The target is the bacterial transcription elongation factor GreAB.

Target sequence: MSTMTSNRTIYITKADMTRLRSLIESMKSSREDLKTLRAELDQAQVVTAEELPEDVISMNSKASLRDLETDELMVYTLVFPAKANIDEGMISVLAPIGTAMLGRKVGDEFAWQIPAGTVRLKVENVLYQPEAAGHFNL

Starting nanobody, numbered sequentially along the chain: EVQLQESGGGLVQAGGSLRLSCAASGSISPRDPMGWYRQAPGKQREVVAVIITPRRIFYVDSVKGRFTISRDNAKNTVYLQMNSLKPEDTAVYYCNVQNLFTDLEDEWGKGTLVTVSS

This is the structural model for those sequences.
């Protein structure tokens, strides 16, 4: 799986890093998408919840994404796999879109190449970030 | 897991029409790309049509104006209406879903044969 981004550095809280590393270790998988997530975590800037900018998508954040081709707005909550529910807009961090959202900030763009052209998305807003709301035990 | 079942293939005379259907089982997002690919004997599989949303559809040039892809999210089904068929459209047609919004692997159907006689 390949994504195009304008900035490779992502921000992840220490708490989220610990839980994401545990998730990956609990999975016995040679899946290529796990390698991508692992590599992003290895390069991430780890911060405390208090240091996390409020416009960054952390775990359990709700964010709006703009499709730059169609100008359609999508709203998703980034969740751990056990809470995934695509019908309610809850996207697993292990899904390609979820992996791309993790640690990105307002203004960041990412893209996929498919036969229909490029699916290009932009983080438009972070509507809810647990850290900014003081919700630390999600 | 997503499983894909194609139907609607068959033998048709040049100039005729066929409608292919692909029913998906399991959870897919209405925004996951779905599409049709085809493989003629001795050739590589090629994209025919891909739909993400009704406003974002791709057709290979050789089928533009003749083929129409559509999607019924309530039935998890994608359709390919093939009009003005030509002998060069003869191929096995495969349904595909690219799972961008779930953590499932991409899936392919088993294919349905379309034969267009001259």
């Amino acid at each position: 799986m390949s994504t195009m981004t304008s900035n490779r550095t992502i921000y992840i809280t220490k708490a989220d890093m610990t839980r994401l590393r545990s998730l990956i270790e609990s999975m016995k998988s040679s899946r290529e998408d796990l390698k991508t997530l692992r590599a992003e975590l290895d390069q991430a800037q780890v911060v405390t919840a208090e240091e996390l900018p409020e416009d960054v998508i952390s775990m359990n954040s709700k964010a709006s994404l703009r499709d730059l081709e169609t100008d359609e707005l999508m709203v998703y909550t980034l969740v751990f796999p056990a809470k995934a529910n695509i019908d309610e807009g809850m996207i697993s961090v292990l899904a390609p879109i979820g992996t791309a959202m993790l640690g990105r900030k307002v203004g960041d763009e990412f893209a996929w190449q498919i036969p229909a052209g490029t699916v290009r998305l932009k983080v438009e807003n972070v509507l809810y970030q647990p850290e900014a709301a003081g919700h630390f035990n999600l | 897991e997503v499983q894909l079942q194609e139907s609607g293939g068959g033998l048709v005379q040049a100039g005729g029409s066929l409608r292919l259907s692909c029913a998906a089982s399991g959870s897919i997002s209405p925004r996951d790309p779905m599409g049709w690919y085809r493989q003629a004997p001795g050739k590589q599989r090629e994209v025919v049509a891909v739909i993400i949303t009704p406003r974002r559809i791709f057709y290979v040039d050789s089928v533009k104006g003749r083929f129409t892809i559509s999607r019924d999210n309530a039935k998890n089904t994608v359709y390919l209406q093939m009009n003005s068929l030509k002998p060069e459209d003869t191929a096995v047609y495969y349904c595909n879903v690219q799972n961008l919004f779930t953590d499932l692997e991409d899936e392919w159907g088993k294919g349905t044969l379309v034969t267009v006689s001259s």

All structures and changes in binding described here come from computation, not from measurement.

## Design 1: positions 55, 58 and 105

The starting nanobody, which is the first reference, receives p.Arg55Ile and p.Phe58Tyr in CDR2 and p.Glu105Arg in CDR3. Binder Arg55 forms a salt bridge with target Glu72, Phe58 rests on target Ala116, and Glu105 has no steady partner.

The calculation favors this design, and it becomes the reference. Ile55 lies against target Thr70 and Glu72, and binder Thr53 gains a hydrogen bond to that glutamate, though binder Arg56 loses its salt bridge to target Asp67. Tyr58 keeps the alanine contact, while Arg105 stays free. Packing plus a hydrogen bond may be a good substitute for the charge pair at Glu72, but no mutation can be credited individually.

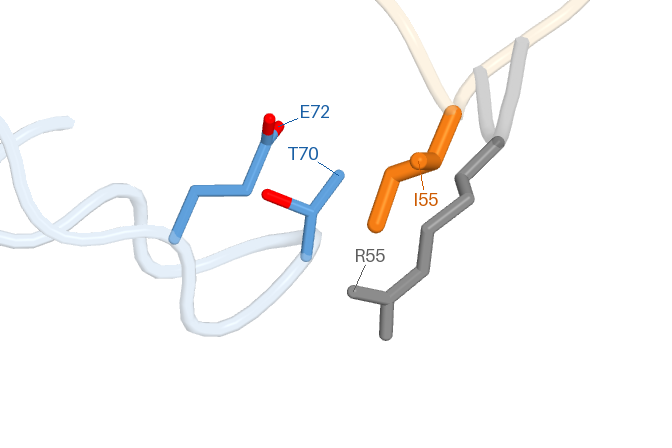
p.Arg55Ile beside target Thr70 and Glu72, with the old side chain gray, the new one orange and target residues blue. Dashes in these pictures mark polar contacts in a single prediction; the description keeps to bonds found in a majority of the models.

## Design 2: positions 33, 56 and 102

Each CDR takes one mutation: p.Pro33Lys, p.Arg56His and p.Thr102Pro. Binder Pro33 sits against target Ile114. Arg56 lies along target Glu69 and Thr70 and hydrogen-bonds to the backbone of target Thr118, while Thr102 only grazes target Ile86, Ala95 and Pro96.

This combination is strongly disfavored. The nanobody cannot be placed reliably, so its new contacts are unknown. Histidine may lack arginine's reach, lysine brings charge to a nonpolar contact, and a new proline could distort CDR3.

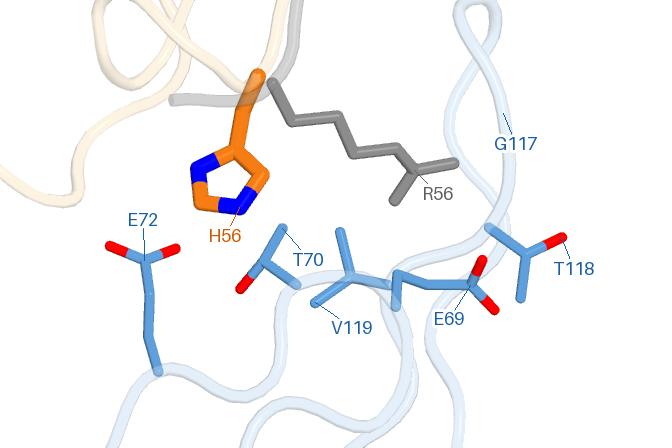
p.Arg56His laid onto the reference pose, near target Glu69, Thr70 and Thr118.

## Design 3: positions 29, 52 and 55

The mutations are p.Ser29Thr in CDR1, with p.Ile52Leu and p.Ile55Val in CDR2. Binder Ser29 brushes target Ile86, Ile52 contacts target Ile114 and Ala116, and Ile55 meets target Thr70 and Glu72.

The calculation disfavors the set. Thr29 settles against target Ile86, but Leu52 retains only target Ile114, Val55 has no steady contact, and binder Thr53 loses its hydrogen bond. CDR2 seems to depend on side-chain length and branching as well as hydrophobicity.

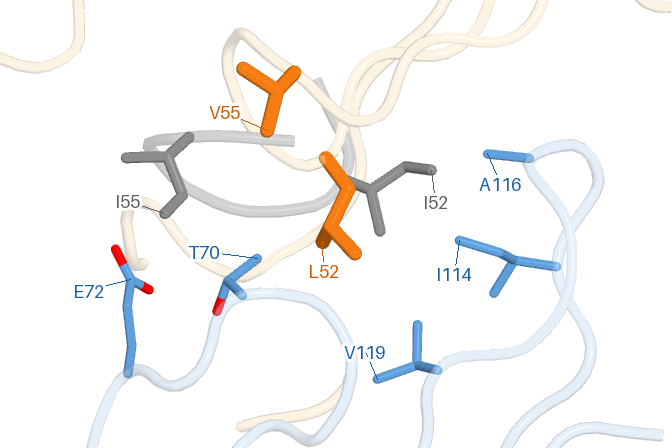
p.Ile52Leu and p.Ile55Val with target Thr70, Glu72, Ile114 and Ala116.

## Design 4: positions 100, 103 and 106

CDR3 receives p.Leu100Val, p.Asp103Arg and p.Asp106Glu. Binder Leu100 rests on target Pro96 and Ile97, sharing a backbone hydrogen bond with the latter. Asp103 hydrogen-bonds to target Arg31 and Ser92 and touches target Leu94; Asp106 just reaches target Met1.

The design is strongly disfavored, and no dependable pose emerges. An arginine at 103 could be repelled by target Arg31, and the shorter valine may fit poorly at 100, though the effects cannot be separated.

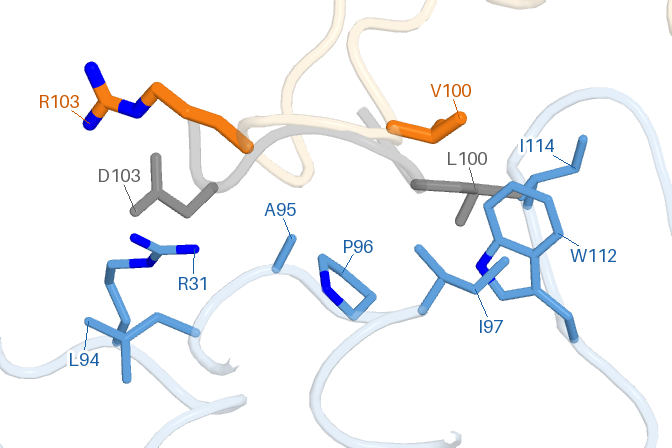
p.Leu100Val and p.Asp103Arg with target Arg31, Leu94, Pro96 and Ile97.

## Design 5: position 100

The single mutation p.Leu100Arg replaces the CDR3 leucine that covers target Pro96 and Ile97.

It is disfavored relative to the reference. Arg100 keeps the backbone hydrogen bond and the contact with target Pro96, and reaches target Trp112, but no longer packs against target Ile97. In this setting, the new contact apparently does not repay the lost nonpolar packing.

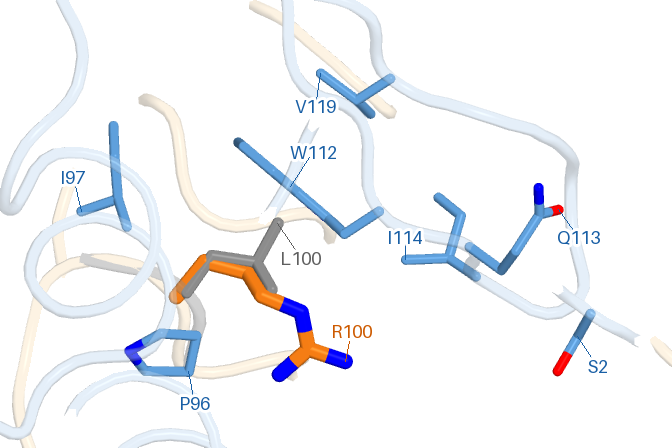
p.Leu100Arg near target Pro96, Ile97 and Trp112.

## Design 6: positions 58, 101 and 106

Here p.Tyr58Ser in CDR2 joins p.Phe101Asn and p.Asp106Asn in CDR3. Binder Tyr58 touches target Ala116, and Asp106 skims target Met1. Phe101 sits among target Met74, Tyr76, Ile86, Ile91 and Ile97.

The calculation strongly disfavors the result. The pose shifts, and Asn101 hydrogen-bonds to the backbone of target Asn85 and Ile86, packing only against the latter. Ser58 loses contact, and Asn106 grazes target Pro115. The likeliest cost is removing a large ring from a hydrophobic pocket that a small amide cannot fill.

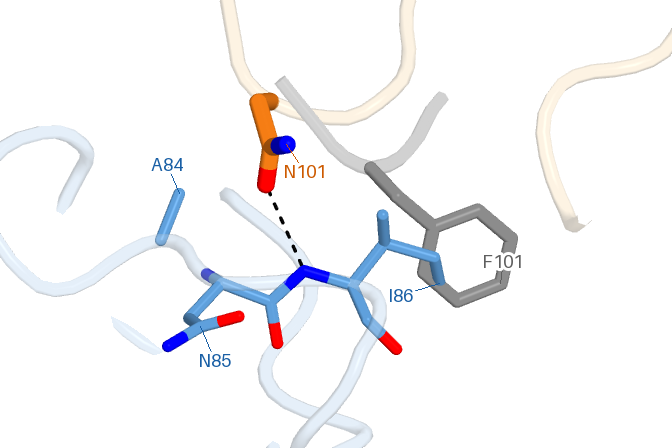
p.Phe101Asn near target Ala84, Asn85 and Ile86, with the reference binder laid onto the new pose.

## Design 7: position 31

In CDR1, p.Arg31Leu replaces a binder arginine that forms a salt bridge with target Glu72 and leans on target Met74.

Leucine is disfavored here. It makes only glancing contact with target Met74 and Tyr76, and the hydrogen bond from binder Thr53 to target Glu72 also disappears. Leucine probably gives up the charge pair without supplying enough packing in return.

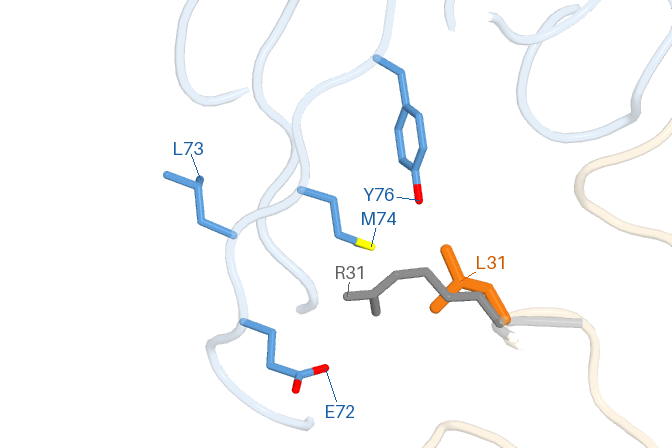
p.Arg31Leu beside target Glu72, Met74 and Tyr76.

## Design 8: position 58

The mutation p.Tyr58Gly acts on the CDR2 ring that rests against target Ala116.

The calculation disfavors it. Gly58 hardly reaches that alanine, binder Ile52 loses it too, and binder Thr53 and Ile55 let go of target Glu72. Contacts gained with target Pro115 and Asp67 do not seem to compensate. The ring may help seat CDR2 as a whole, whereas glycine adds flexibility.

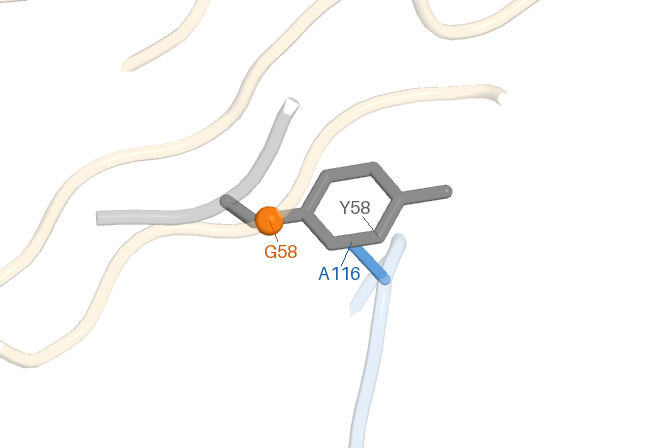
p.Tyr58Gly next to target Ala116.

## Design 9: position 33

With p.Pro33Ser, the CDR1 proline lying against target Ile114 becomes a small polar residue.

This change is strongly disfavored. Ser33 has no steady partner, and the pose shifts. Binder Arg31 leaves target Glu72 and Met74 for Ile86, while binder Arg56 gains salt bridges to target Asp67 and Glu69. Proline likely supplies both a nonpolar contact and a backbone constraint that keeps CDR1 in register.

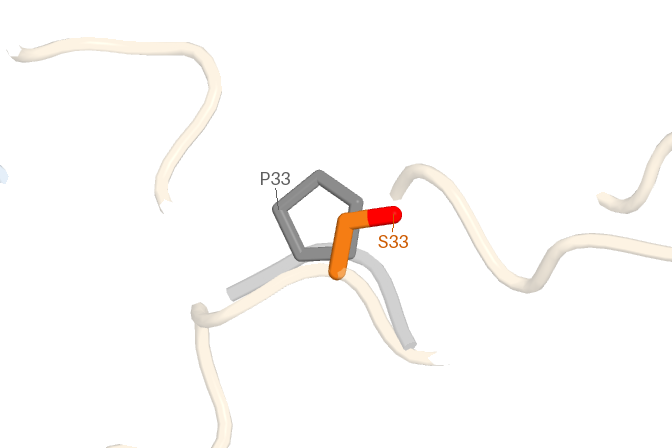
p.Pro33Ser, with the reference binder laid onto the new pose.

## Design 10: position 101

The CDR3 mutation p.Phe101Val changes the residue surrounded by target Met74, Tyr76, Ile86, Ile91 and Ile97.

Valine is strongly disfavored by the calculation, which finds no convincing placement for the nanobody. Because this mutation comes alone, it suggests that being nonpolar is not enough: the pocket probably needs the size and flat shape of the ring.

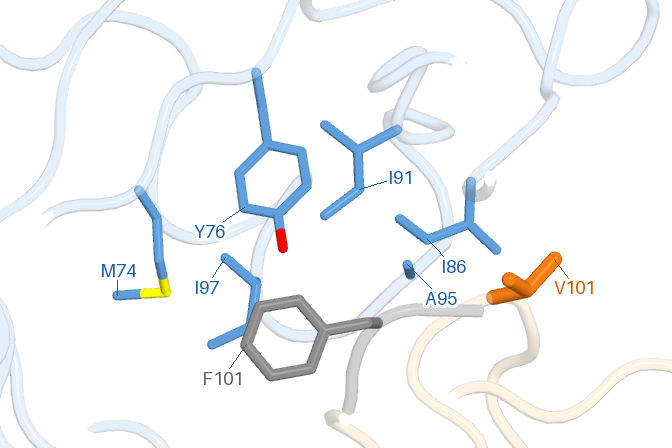
p.Phe101Val laid onto the reference pose, among target Met74, Tyr76, Ile86, Ile91 and Ile97.

## Design 11: positions 31, 100 and 105

This design combines p.Arg31Phe in CDR1 with p.Leu100Arg and p.Arg105Pro in CDR3. Binder Arg31 engages target Glu72 and Met74, Leu100 covers target Pro96 and Ile97, and Arg105 has no lasting contact.

The combination is favored, and all three mutations pass into the reference. Phe31 packs against target Glu72 and Met74. Arg100 reaches target Trp112 while keeping Pro96, Ile97 and the backbone hydrogen bond, and Pro105 stays off the target. Binder Asp103 gains a salt bridge to target Arg31, and binder Gln98 meets target Ile114.

Since p.Leu100Arg alone is disfavored, its companions evidently matter. Phenylalanine may provide the packing that leucine lacks at 31, and proline may shape CDR3, but neither is tested separately.

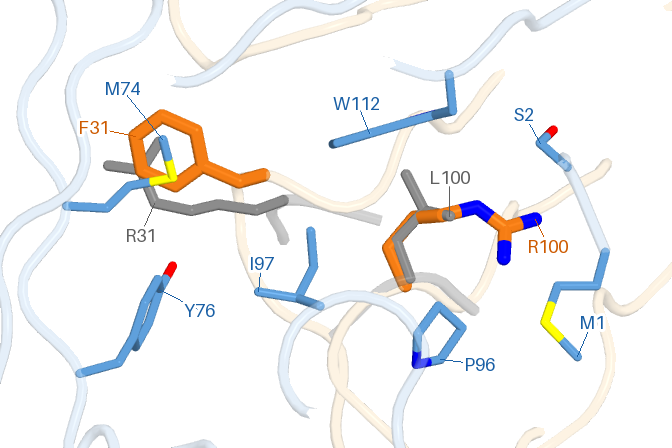
p.Leu100Arg and p.Arg31Phe with target Met74, Tyr76, Pro96, Ile97 and Trp112.

## Design 12: position 99

In CDR3, p.Asn99Leu replaces an asparagine that only brushes target Pro96.

The calculation favors leucine, so it is carried forward in the reference. Leu99 touches that proline just as lightly, and the contacts do not explain the gain. An effect on the loop's own conformation is possible.

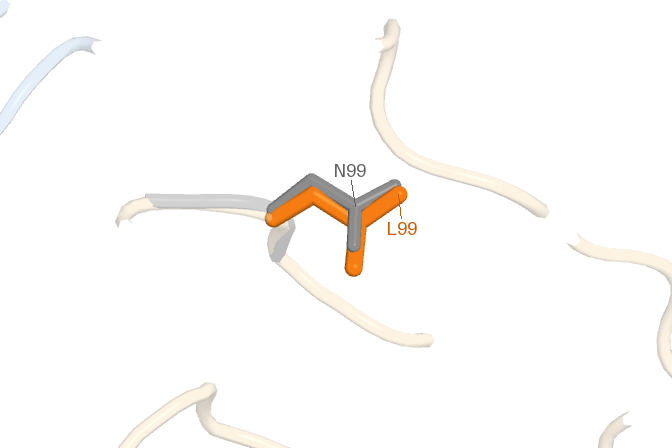
p.Asn99Leu, with no target residue close enough to be drawn.

## Design 13: position 56

The mutation p.Arg56Leu changes the CDR2 arginine that runs along target Glu69 and Thr70 and hydrogen-bonds to the backbone of target Thr118.

Against the reference, it is strongly disfavored. The nanobody adopts a different pose, with Leu56 on target Ile97, Trp112 and Val119. Arginine's long, hydrogen-bonding side chain probably helps hold the original orientation at this polar edge, which leucine cannot do.

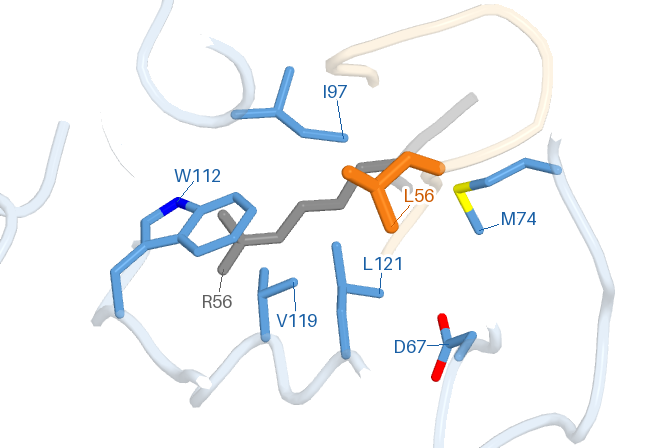
p.Arg56Leu near target Ile97, Trp112 and Val119, with the reference binder laid onto the new pose.

## Design 14: positions 52, 56 and 100

CDR2 takes p.Ile52Thr and p.Arg56Glu, and CDR3 takes p.Arg100Tyr. Binder Ile52 contacts target Ile114 and Ala116, Arg56 meets target Glu69, Thr70 and Thr118, and Arg100 spans target Pro96, Ile97 and Trp112.

The calculation strongly disfavors this design and yields no trustworthy pose. Glutamate at 56 would face an acidic stretch of the target, making repulsion plausible, although the other two mutations may also contribute.

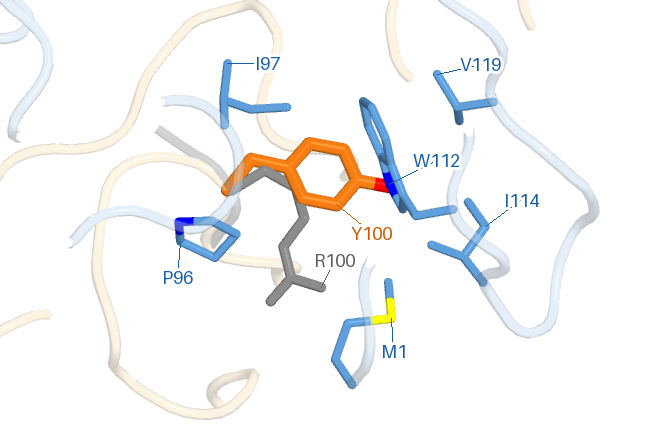
p.Arg100Tyr laid onto the reference pose, near target Pro96, Ile97 and Trp112.

## Design 15: positions 50, 52 and 103

The mutations are p.Val50Gln and p.Ile52Trp in CDR2, plus p.Asp103Trp in CDR3. Binder Val50 and Ile52 share target Ala116, and Ile52 also touches target Ile114. Asp103 pairs with target Arg31 and rests on target Leu94, close to the like charge of target Asp33.

Together they are strongly disfavored, despite extensive new contacts. Gln50 hydrogen-bonds to the backbone of target Ala116, Trp52 meets target Asp67, Ile114 and Val119, and Trp103 spreads over a patch including target Met27, Leu34 and Leu94. The salt bridge at 103 is gone, as are the contacts of binder Ser29 and Tyr37 and the hydrogen bond of binder Thr53. The added bulk may disturb the fit elsewhere.

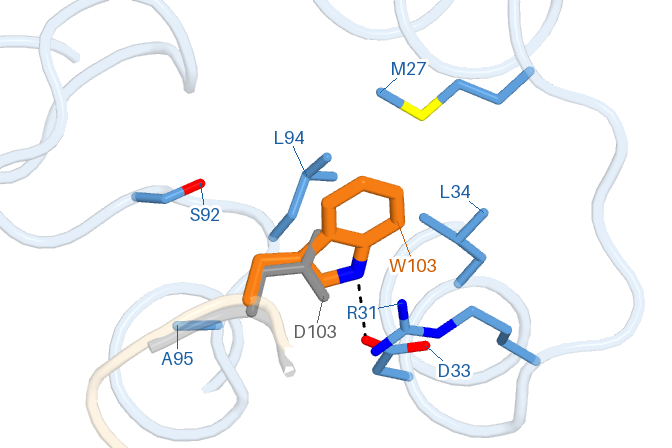
p.Asp103Trp among target Met27, Arg31, Asp33, Leu34 and Leu94.

## Design 16: positions 33, 100 and 101

Here p.Pro33Val in CDR1 accompanies p.Arg100Met and p.Phe101Lys in CDR3. Binder Pro33 touches target Ile114, Arg100 lies across target Pro96, Ile97 and Trp112, and Phe101 occupies the hydrophobic pocket.

This set is strongly disfavored by the calculation, and its pose is unresolved. Burying lysine's charge in the pocket would likely be costly, and losing the proline may add to the penalty.

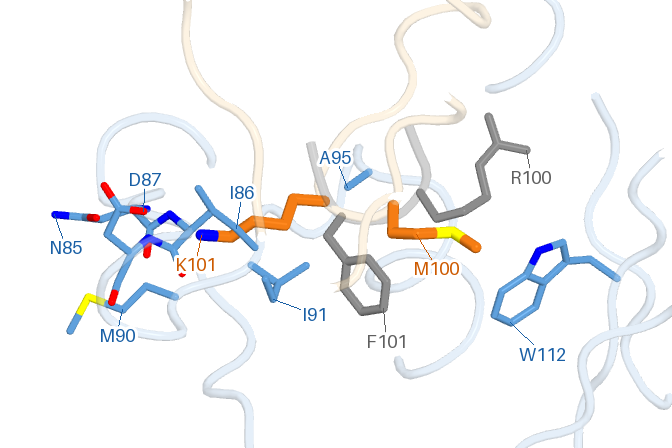
p.Arg100Met and p.Phe101Lys laid onto the reference pose, near target Ile86, Ile91 and Trp112.

## What the predictions favor

The best overall is design 12, which the calculation strongly favors over the start and models with a confident interface. It carries p.Arg31Phe, p.Arg55Ile, p.Phe58Tyr, p.Asn99Leu, p.Leu100Arg and p.Glu105Pro.

Final sequence: EVQLQESGGGLVQAGGSLRLSCAASGSISPFDPMGWYRQAPGKQREVVAVIITPIRIYYVDSVKGRFTISRDNAKNTVYLQMNSLKPEDTAVYYCNVQLRFTDLPDEWGKGTLVTVSS

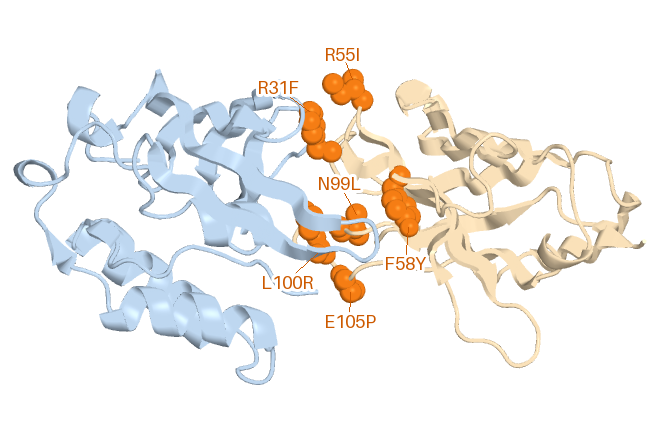
The final complex, with the target pale blue, the binder pale orange and side chains that differ from the start as orange spheres.

The predicted interface depends most clearly on three binder residues: aromatic Phe101 in the pocket formed by target Met74, Tyr76, Ile86, Ile91 and Ile97; rigid Pro33 against target Ile114; and long, polar Arg56 beside target Glu69 and Thr118.

Around these, the predictions favor a binder with isoleucines at 52 and 55, rings at 31 and 58, and Asp103 facing target Arg31. Binder Arg100 maintains a backbone hydrogen bond to target Ile97, but is favored only alongside Phe31 and Pro105. Leucine is preferred to asparagine at 99 despite little contact.

The predictions argue against small or polar residues at 101, replacing Pro33 or Arg56, stripping the ring from 58, and adding bulk at 50, 52 and 103 together. New salt bridges or broader contacts are not expected to help when they displace the existing fit.